# A nanobody against a Curtobacterium prevent-host-death protein

The nanobody covers a helical surface of a prevent-host-death protein from Curtobacterium, along with the adjoining loop and its tryptophan. Every binding verdict here derives from a predicted interface, so structures and outcomes alike are computed, not measured.

Target: MTRRDGKPLVLTTKERSDDDEAVLDIAAQLIAAVTVNEHLPLHDRLAIPYPWLKMLSRADQQQFAREIVDVARGSFSLRQPRRLLLEMQAWRNSAEAIAAGWETTEPELLDEPVVVEKP

Starting nanobody: QVQLQESGGGLVQAGDSLRLSCTTSGSTSSIRRVGWFRQAPGEEREFGASITRGGGTNYADSVKGRFTISRDNAKNTVYLQMNSLKAEDTAVYYCAAEAKLRPNSPTYLEYWGQGTQVTVSS

Here is the predicted structure of the unmutated complex.
């Protein structure tokens, strides 16, 4: 589909276009959370647009708030904005699993030694 | 990355048994827990069973005594043995893996399988 005005056009998939919109929405919500209601902790501000955060433990909500801003900065600095979308989806997947009954604390997991991943 | 593939679904009669398999590949040594979830038509996804790396199991009340989760580490496979199946067990069954690949990543579910259909006719 070529326009006659001489400017180049880009053809893309619906999936990619939807992802770009989702990334923009997340970026806008992060900017709003950082700049509005500064009397609240960031994790409480983020729970307004992302109420599923309340399914996570308090510690995990705080970890999300610390990390998602850093992921956003790194993702846009590297021109890889879909990394932010994927990280948000992983946190949402975890909240969905907890809501579905996945227990957040397993005594046997706490007893296992830390193992360095090897190929 | 970790990849999950469910198999073993199908059509069975009430009272029958069926064994589902979840085969994991990729960075499988980082997996700390594997679980099975199910989603019936029009329902929310619900937890069924999980097994830890050390072999500890957990079951939802709705499946206790009928379902057994087990692990074959040599095959990187987790099994869900479903006995005494009922019509209400009809659902898409998803396996899921919890892995901690980075110090600051979430320690909860990060990977879903594609799902396998189980249909129990009365």
């Amino acid at each position: 589909m070529t326009r006659r005005d001489g400017k180049p056009l880009v053809l893309t998939t619906k999936e990619r276009s939807d992802d770009d919109e989702a990334v923009l929405d997340i970026a806008a919500q992060l900017i709003a959370a950082v700049t509005v209601n500064e009397h609240l902790p960031l994790h409480d501000r983020l729970a307004i647009p992302y109420p599923w955060l309340k399914m996570l433990s308090r510690a995990d909500q705080q970890q999300f708030a610390r990390e998602i801003v850093d992921v956003a900065r790194g993702s846009f600095s590297l021109r890889q904005p879909r990394r932010l979308l994927l990280e948000m989806q992983a946190w949402r997947n975890s909240a969905e699993a907890i809501a579905a009954g996945w227990e957040t604390t397993e005594p046997e997991l706490l007893d296992e030694p830390v193992v360095v991943e090897k190929p | 990355q970790v990849q999950l593939q469910e198999s073993g679904g199908g059509l069975v009669q009430a009272g029958d048994s069926l064994r589902l398999s979840c085969t994991t590949s990729g960075s499988t040594s980082s997996i700390r827990r594997v679980g099975w979830f199910r989603q019936a038509p029009g329902e929310e996804r619900e937890f069924g069973a999980s097994i830890t790396r050390g072999g500890g199991t957990n079951y939802a009340d709705s499946v206790k005594g009928r379902f057994t989760i087990s692990r074959d580490n040599a095959k990187n496979t987790v099994y869900l043995q479903m006995n005494s199946l009922k019509a209400e067990d009809t659902a898409v069954y998803y396996c899921a893996a919890e892995a901690k690949l980075r110090p600051n990543s979430p320690t909860y579910l990060e990977y879903w399988g594609q799902g396998t259909q189980v249909t129990v006719s009365s």

Numbering is sequential along each chain, with no antibody scheme applied. All substitutions are in the binder, and each variant is built on and compared with the current lead, initially the starting nanobody.

1. R33Y replaces a CDR1 arginine that rests on target W102 and hydrogen-bonds to the target's E103 backbone. L109S replaces a CDR3 leucine that touches target A97 and bonds through its backbone to target S94. The change greatly hurts predicted binding. No reliable complex emerges, so neither substitution can be singled out.

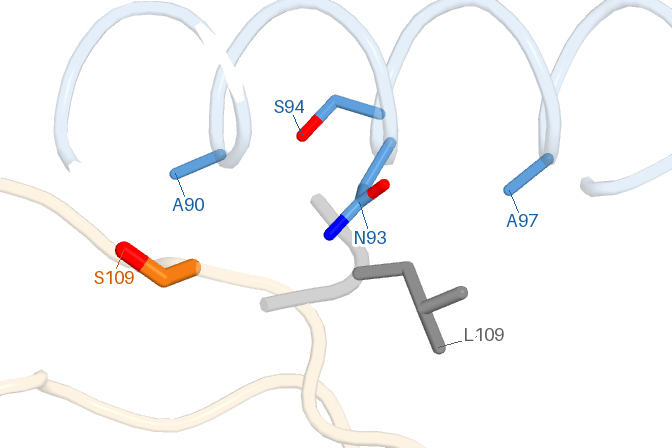
L109S overlaid on the earlier pose near target A90, N93, S94 and A97, with the old side chain gray, the new one orange and target residues blue. Here and below, any dashes link polar atoms that lie close in one sampled model; the text counts only contacts that most of the models share.

2. R33K alters the same arginine beside target W102 and E103, while E110M replaces a CDR3 glutamate with no stable contact. If both are introduced, the predicted verdict is a large improvement, and this variant becomes the current lead. K33 keeps the arginine's contacts. The pose shifts: M110 lies against target S94, A97 and W102 and takes over the backbone bond to S94 from binder L109. Binder L101, T107 and L109 gain packing on target E87, W91 and A90, respectively. Methionine plausibly suits this largely nonpolar patch better than a carboxylate, although its effect is not isolated.

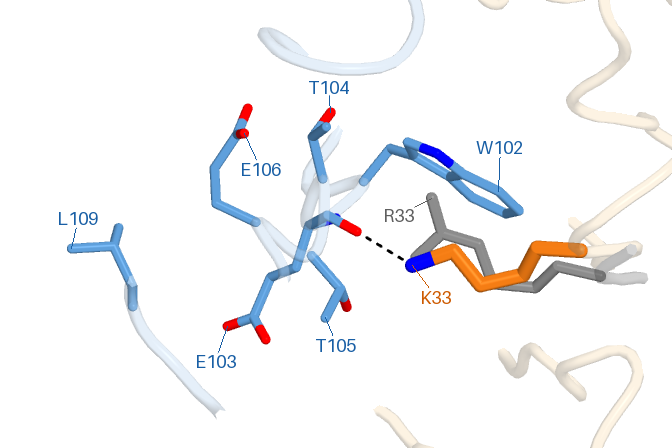
R33K beside target W102, E103, T104 and T105.

3. T107A and L109F alter two CDR3 residues that touch target W91, the leucine also reaching target A90. This pair on the target: probable impairment of binding. F109 keeps both partners, but A107 has no lasting contact. Losing the threonine's packing may be costly, as may the added bulk at 109.

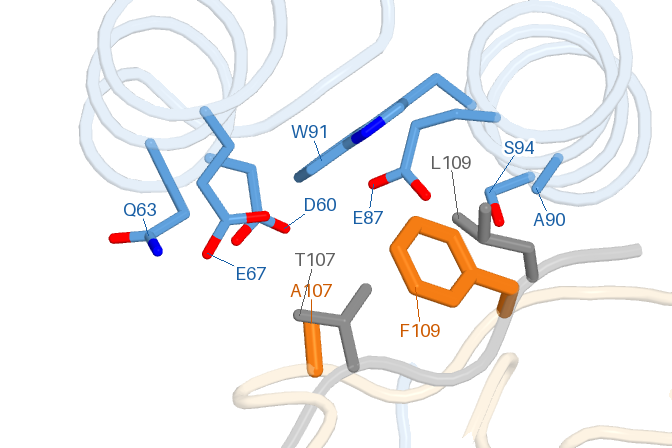
T107A and L109F near target E67, A90 and W91.

4. R102L removes a CDR3 arginine's salt bridges to target E67 and E87, and L109I reshapes the leucine on target A90 and W91. The variant's predicted affinity sinks below the current lead's. L102 finds no steady partner, and I109, branching closer to the backbone, retains only A90. Either unreplaced loss could account for the decline.

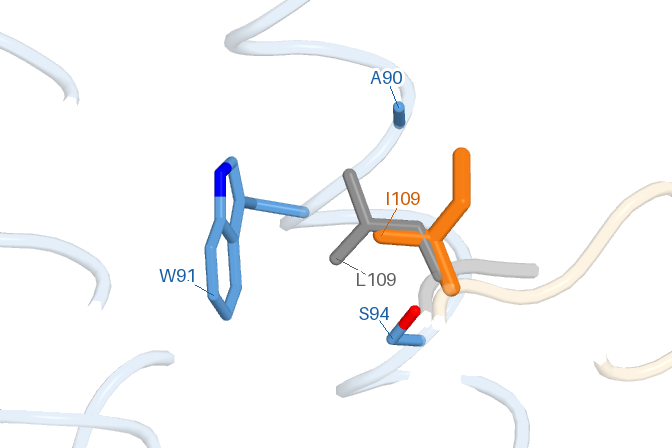
L109I beside target A90, W91 and S94.

5. G35R replaces a CDR1 glycine that grazes target W102, and R102F replaces the arginine paired with target E67 and E87. The change is predicted to hurt binding severely. The model settles on no convincing arrangement. An arginine may not fit where glycine adjoins the target's indole ring, but the two effects cannot be separated.

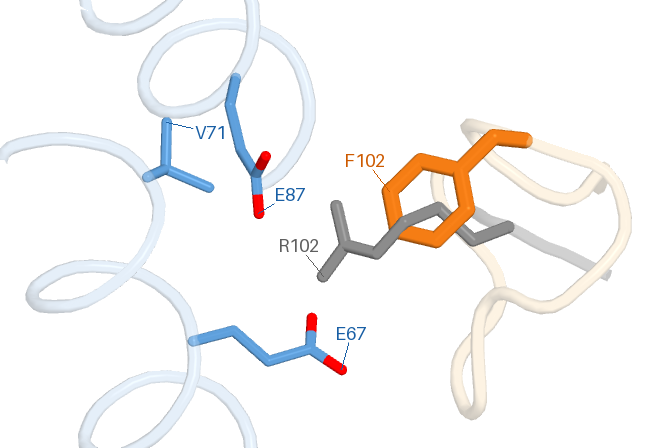
R102F overlaid on the earlier pose near target E67, V71 and E87.

6. S105G trims a CDR3 serine that brushes target E67, and L109F enlarges the leucine on target A90 and W91. With these introduced, the expected verdict for binding is impairment. F109 keeps both partners and G105 skims target Q63. In a shifted pose, binder T107 and Y108 gain hydrogen bonds to target Q63 and S94, while binder L101 leaves target E87. Both L109F variants fare worse, which casts suspicion on the ring without isolating it.

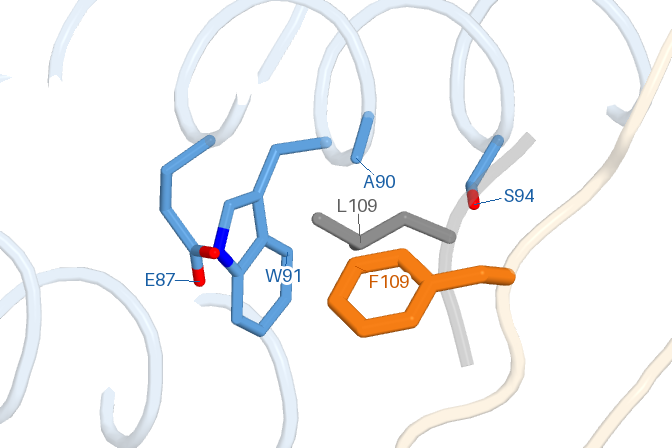
L109F beside target E87, A90, W91 and S94.

7. K33V replaces the lysine contacting target W102 and E103, and E98Y replaces a CDR3 glutamate that packs against and hydrogen-bonds to that same tryptophan. These substitutions on the target: probable severe impairment. No dependable pose is found. Valine cannot reproduce the lysine's hydrogen bond, and tyrosine may crowd the indole, so the tryptophan's surroundings are plausibly disrupted.

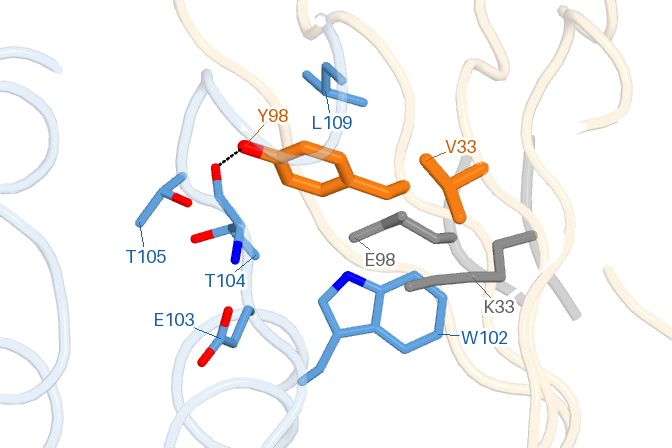
K33V and E98Y near target W102, E103 and T105.

8. R32D reverses the charge of a CDR1 residue lightly touching target T105, and G35R enlarges the glycine beside target W102. Predicted affinity falls far below the current lead's. The binder adopts a different pose, with D32 lacking stable contacts. R35 bonds to the backbone of target P107, packs against target L110 and forms a salt bridge with target D111. These gains apparently cannot compensate for abandoning the original fit.

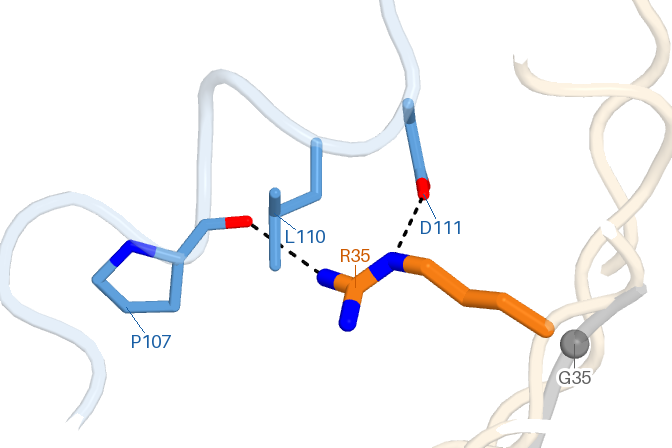
G35R near target P107, L110 and D111, with the old binder overlaid on the new pose.

9. G35D and S105G alter residues in slight contact with target W102 and E67, respectively. The change sharply hurts predicted binding, and no credible complex forms in the model. Both charges have now fared badly at binder position 35, suggesting a lack of room, though added loop flexibility from G105 could contribute.

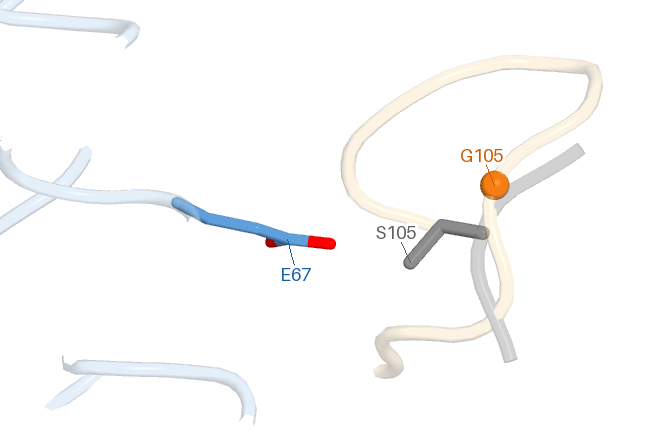
S105G overlaid on the earlier pose near target E67.

10. R102Y replaces the arginine bridging target E67 and E87, and T107S removes a methyl group from the threonine on target W91. If both are introduced, the computed verdict for binding is improvement, making this the current lead. Y102 packs against target R83, S107 keeps W91 and hydrogen-bonds to E67, and binder M110 adds a backbone bond to target N93. The salt bridges are evidently dispensable here, perhaps because tyrosine finds a new partner where leucine found none.

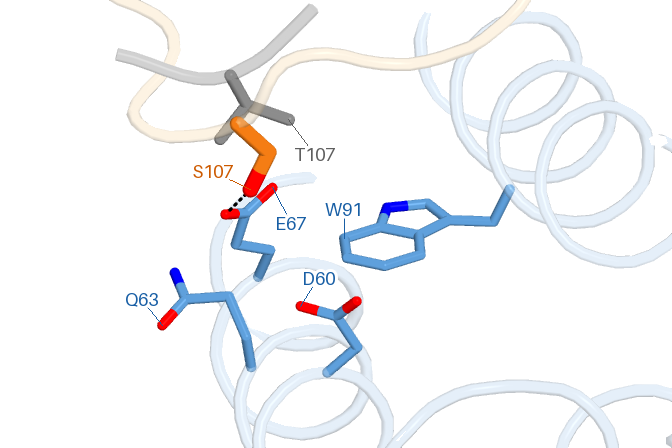
T107S near target Q63, E67 and W91.

11. G35N replaces the glycine next to target W102, and S107R replaces the serine contacting target E67 and W91. This pair on the target: probable major impairment, with no trustworthy pose. Even a neutral side chain may be too large at 35, and arginine may overfill the serine's site despite the nearby glutamate.

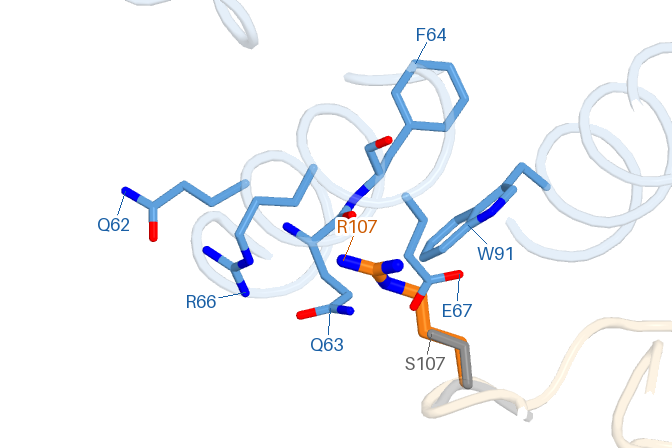
S107R overlaid on the earlier pose near target Q63, E67 and W91.

12. T52V changes a CDR2 threonine without a stable contact, and L109R changes the leucine on target A90 and W91. The variant's affinity is predicted to sink far below the current lead's. Yet V52 gains packing on target P107, while R109 keeps both partners and adds a salt bridge to target D60. The contacts do not explain the loss.

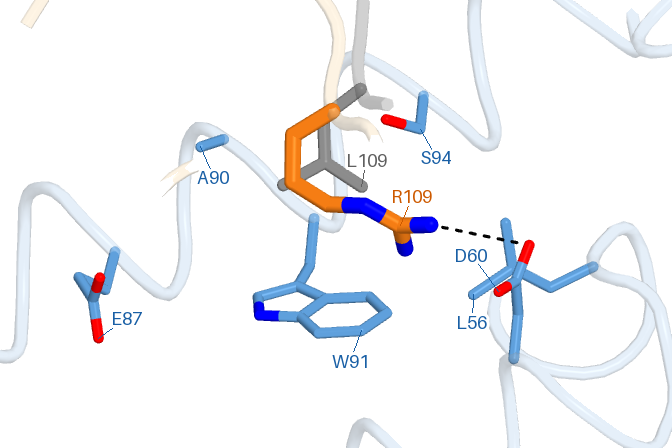
L109R near target D60, A90 and W91.

13. L101M replaces a CDR3 leucine on target L86 and E87, and M110F replaces the methionine spanning target N93, S94, A97 and W102. The change is about neutral for predicted binding, and the current lead stands. Both new residues preserve these contacts. Binder Y111 gains target A90, while binder R32 and E98 lose target T105. The two sites appear to accept alternative hydrophobic shapes.

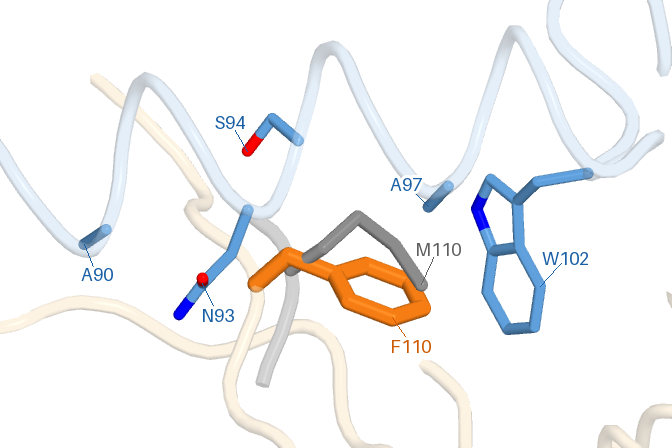
M110F beside target N93, S94, A97 and W102.

14. S50T adds a methyl group to a CDR2 serine against target W102, and S107G removes the side chain contacting target E67 and W91. With both introduced, the predicted verdict is severe impairment. The binder cannot be placed with confidence. Crowding at the tryptophan, loss of the hydroxyl at 107, or both may be responsible.

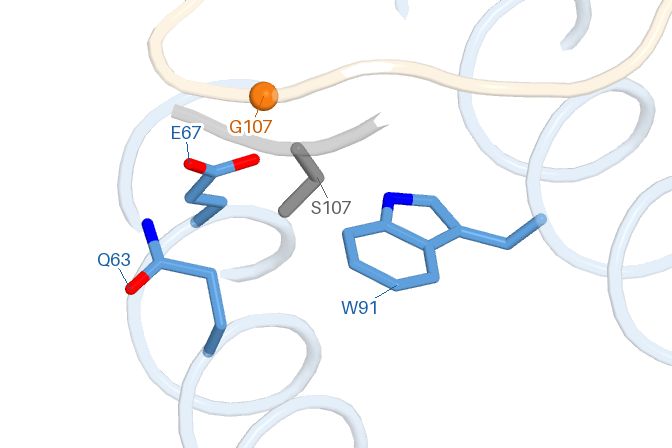
S107G near target Q63, E67 and W91.

15. R32Y replaces the arginine now resting on target T105, and L109Y replaces the leucine on target A90 and W91. These substitutions on the target: probable large impairment. No reliable pose results. A poor fit for rings at 109 would agree with the phenylalanine variants, although Y32 may share the blame.

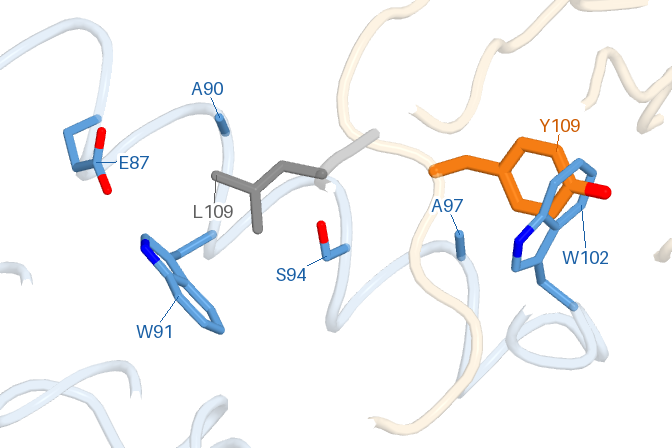
L109Y overlaid on the earlier pose near target A90, W91 and S94.

16. G54D replaces a CDR2 glycine with no steady contact, and S107T restores threonine at the site touching target E67 and W91. Predicted affinity stays about level with the current lead, which is retained. D54 remains unengaged, while T107 keeps both the hydrogen bond and the packing. Either small hydroxyl residue seems to serve, hinting that R102Y supplied more of the gain in variant 10.

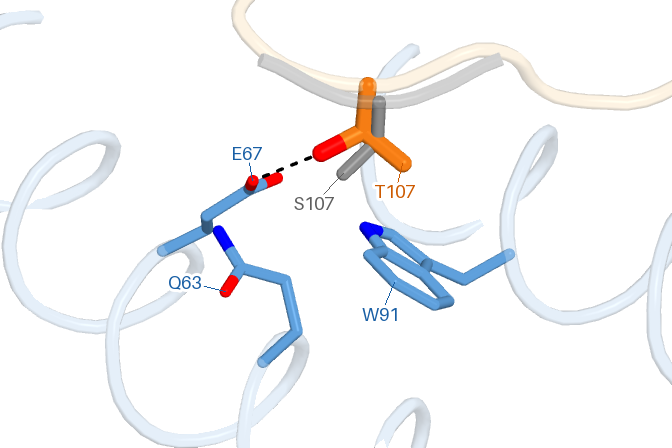
S107T near target Q63, E67 and W91.

The best design overall is variant 10, carrying R33K, R102Y, T107S and E110M. Its predicted binding is far better than the starting nanobody's, with moderate confidence in the modelled interface.

Final nanobody: QVQLQESGGGLVQAGDSLRLSCTTSGSTSSIRKVGWFRQAPGEEREFGASITRGGGTNYADSVKGRFTISRDNAKNTVYLQMNSLKAEDTAVYYCAAEAKLYPNSPSYLMYWGQGTQVTVSS

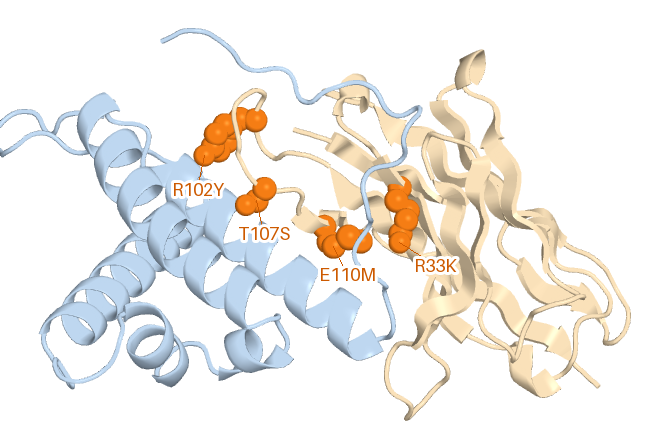
The final complex, with the target pale blue, the binder pale orange and side chains differing from the start as orange spheres.

The predictions favor a close enclosure of target W102 by binder K33, F37, F47, S50, E98 and M110, with K33 and E98 supplying hydrogen bonds and glycine leaving room at 35. Framework residues F47 and W112, never varied, also hydrogen-bond to target A100 and E96. Along the target's helices, the favored binder has methionine or phenylalanine at 110 over A97, leucine at 109 on A90 and W91, and leucine or methionine at 101 on L86 and E87. It also has serine or threonine at 107 between target E67 and W91, and tyrosine at 102 against target R83.

Since substitutions came in pairs, the cautions are inferences. The predictions disfavor side chains at binder position 35, added bulk around target W102 at 50 or 98, loss of the hydroxyl at 107 and replacement of L109. They also give little reason to pursue extra salt bridges at the expense of this close fit.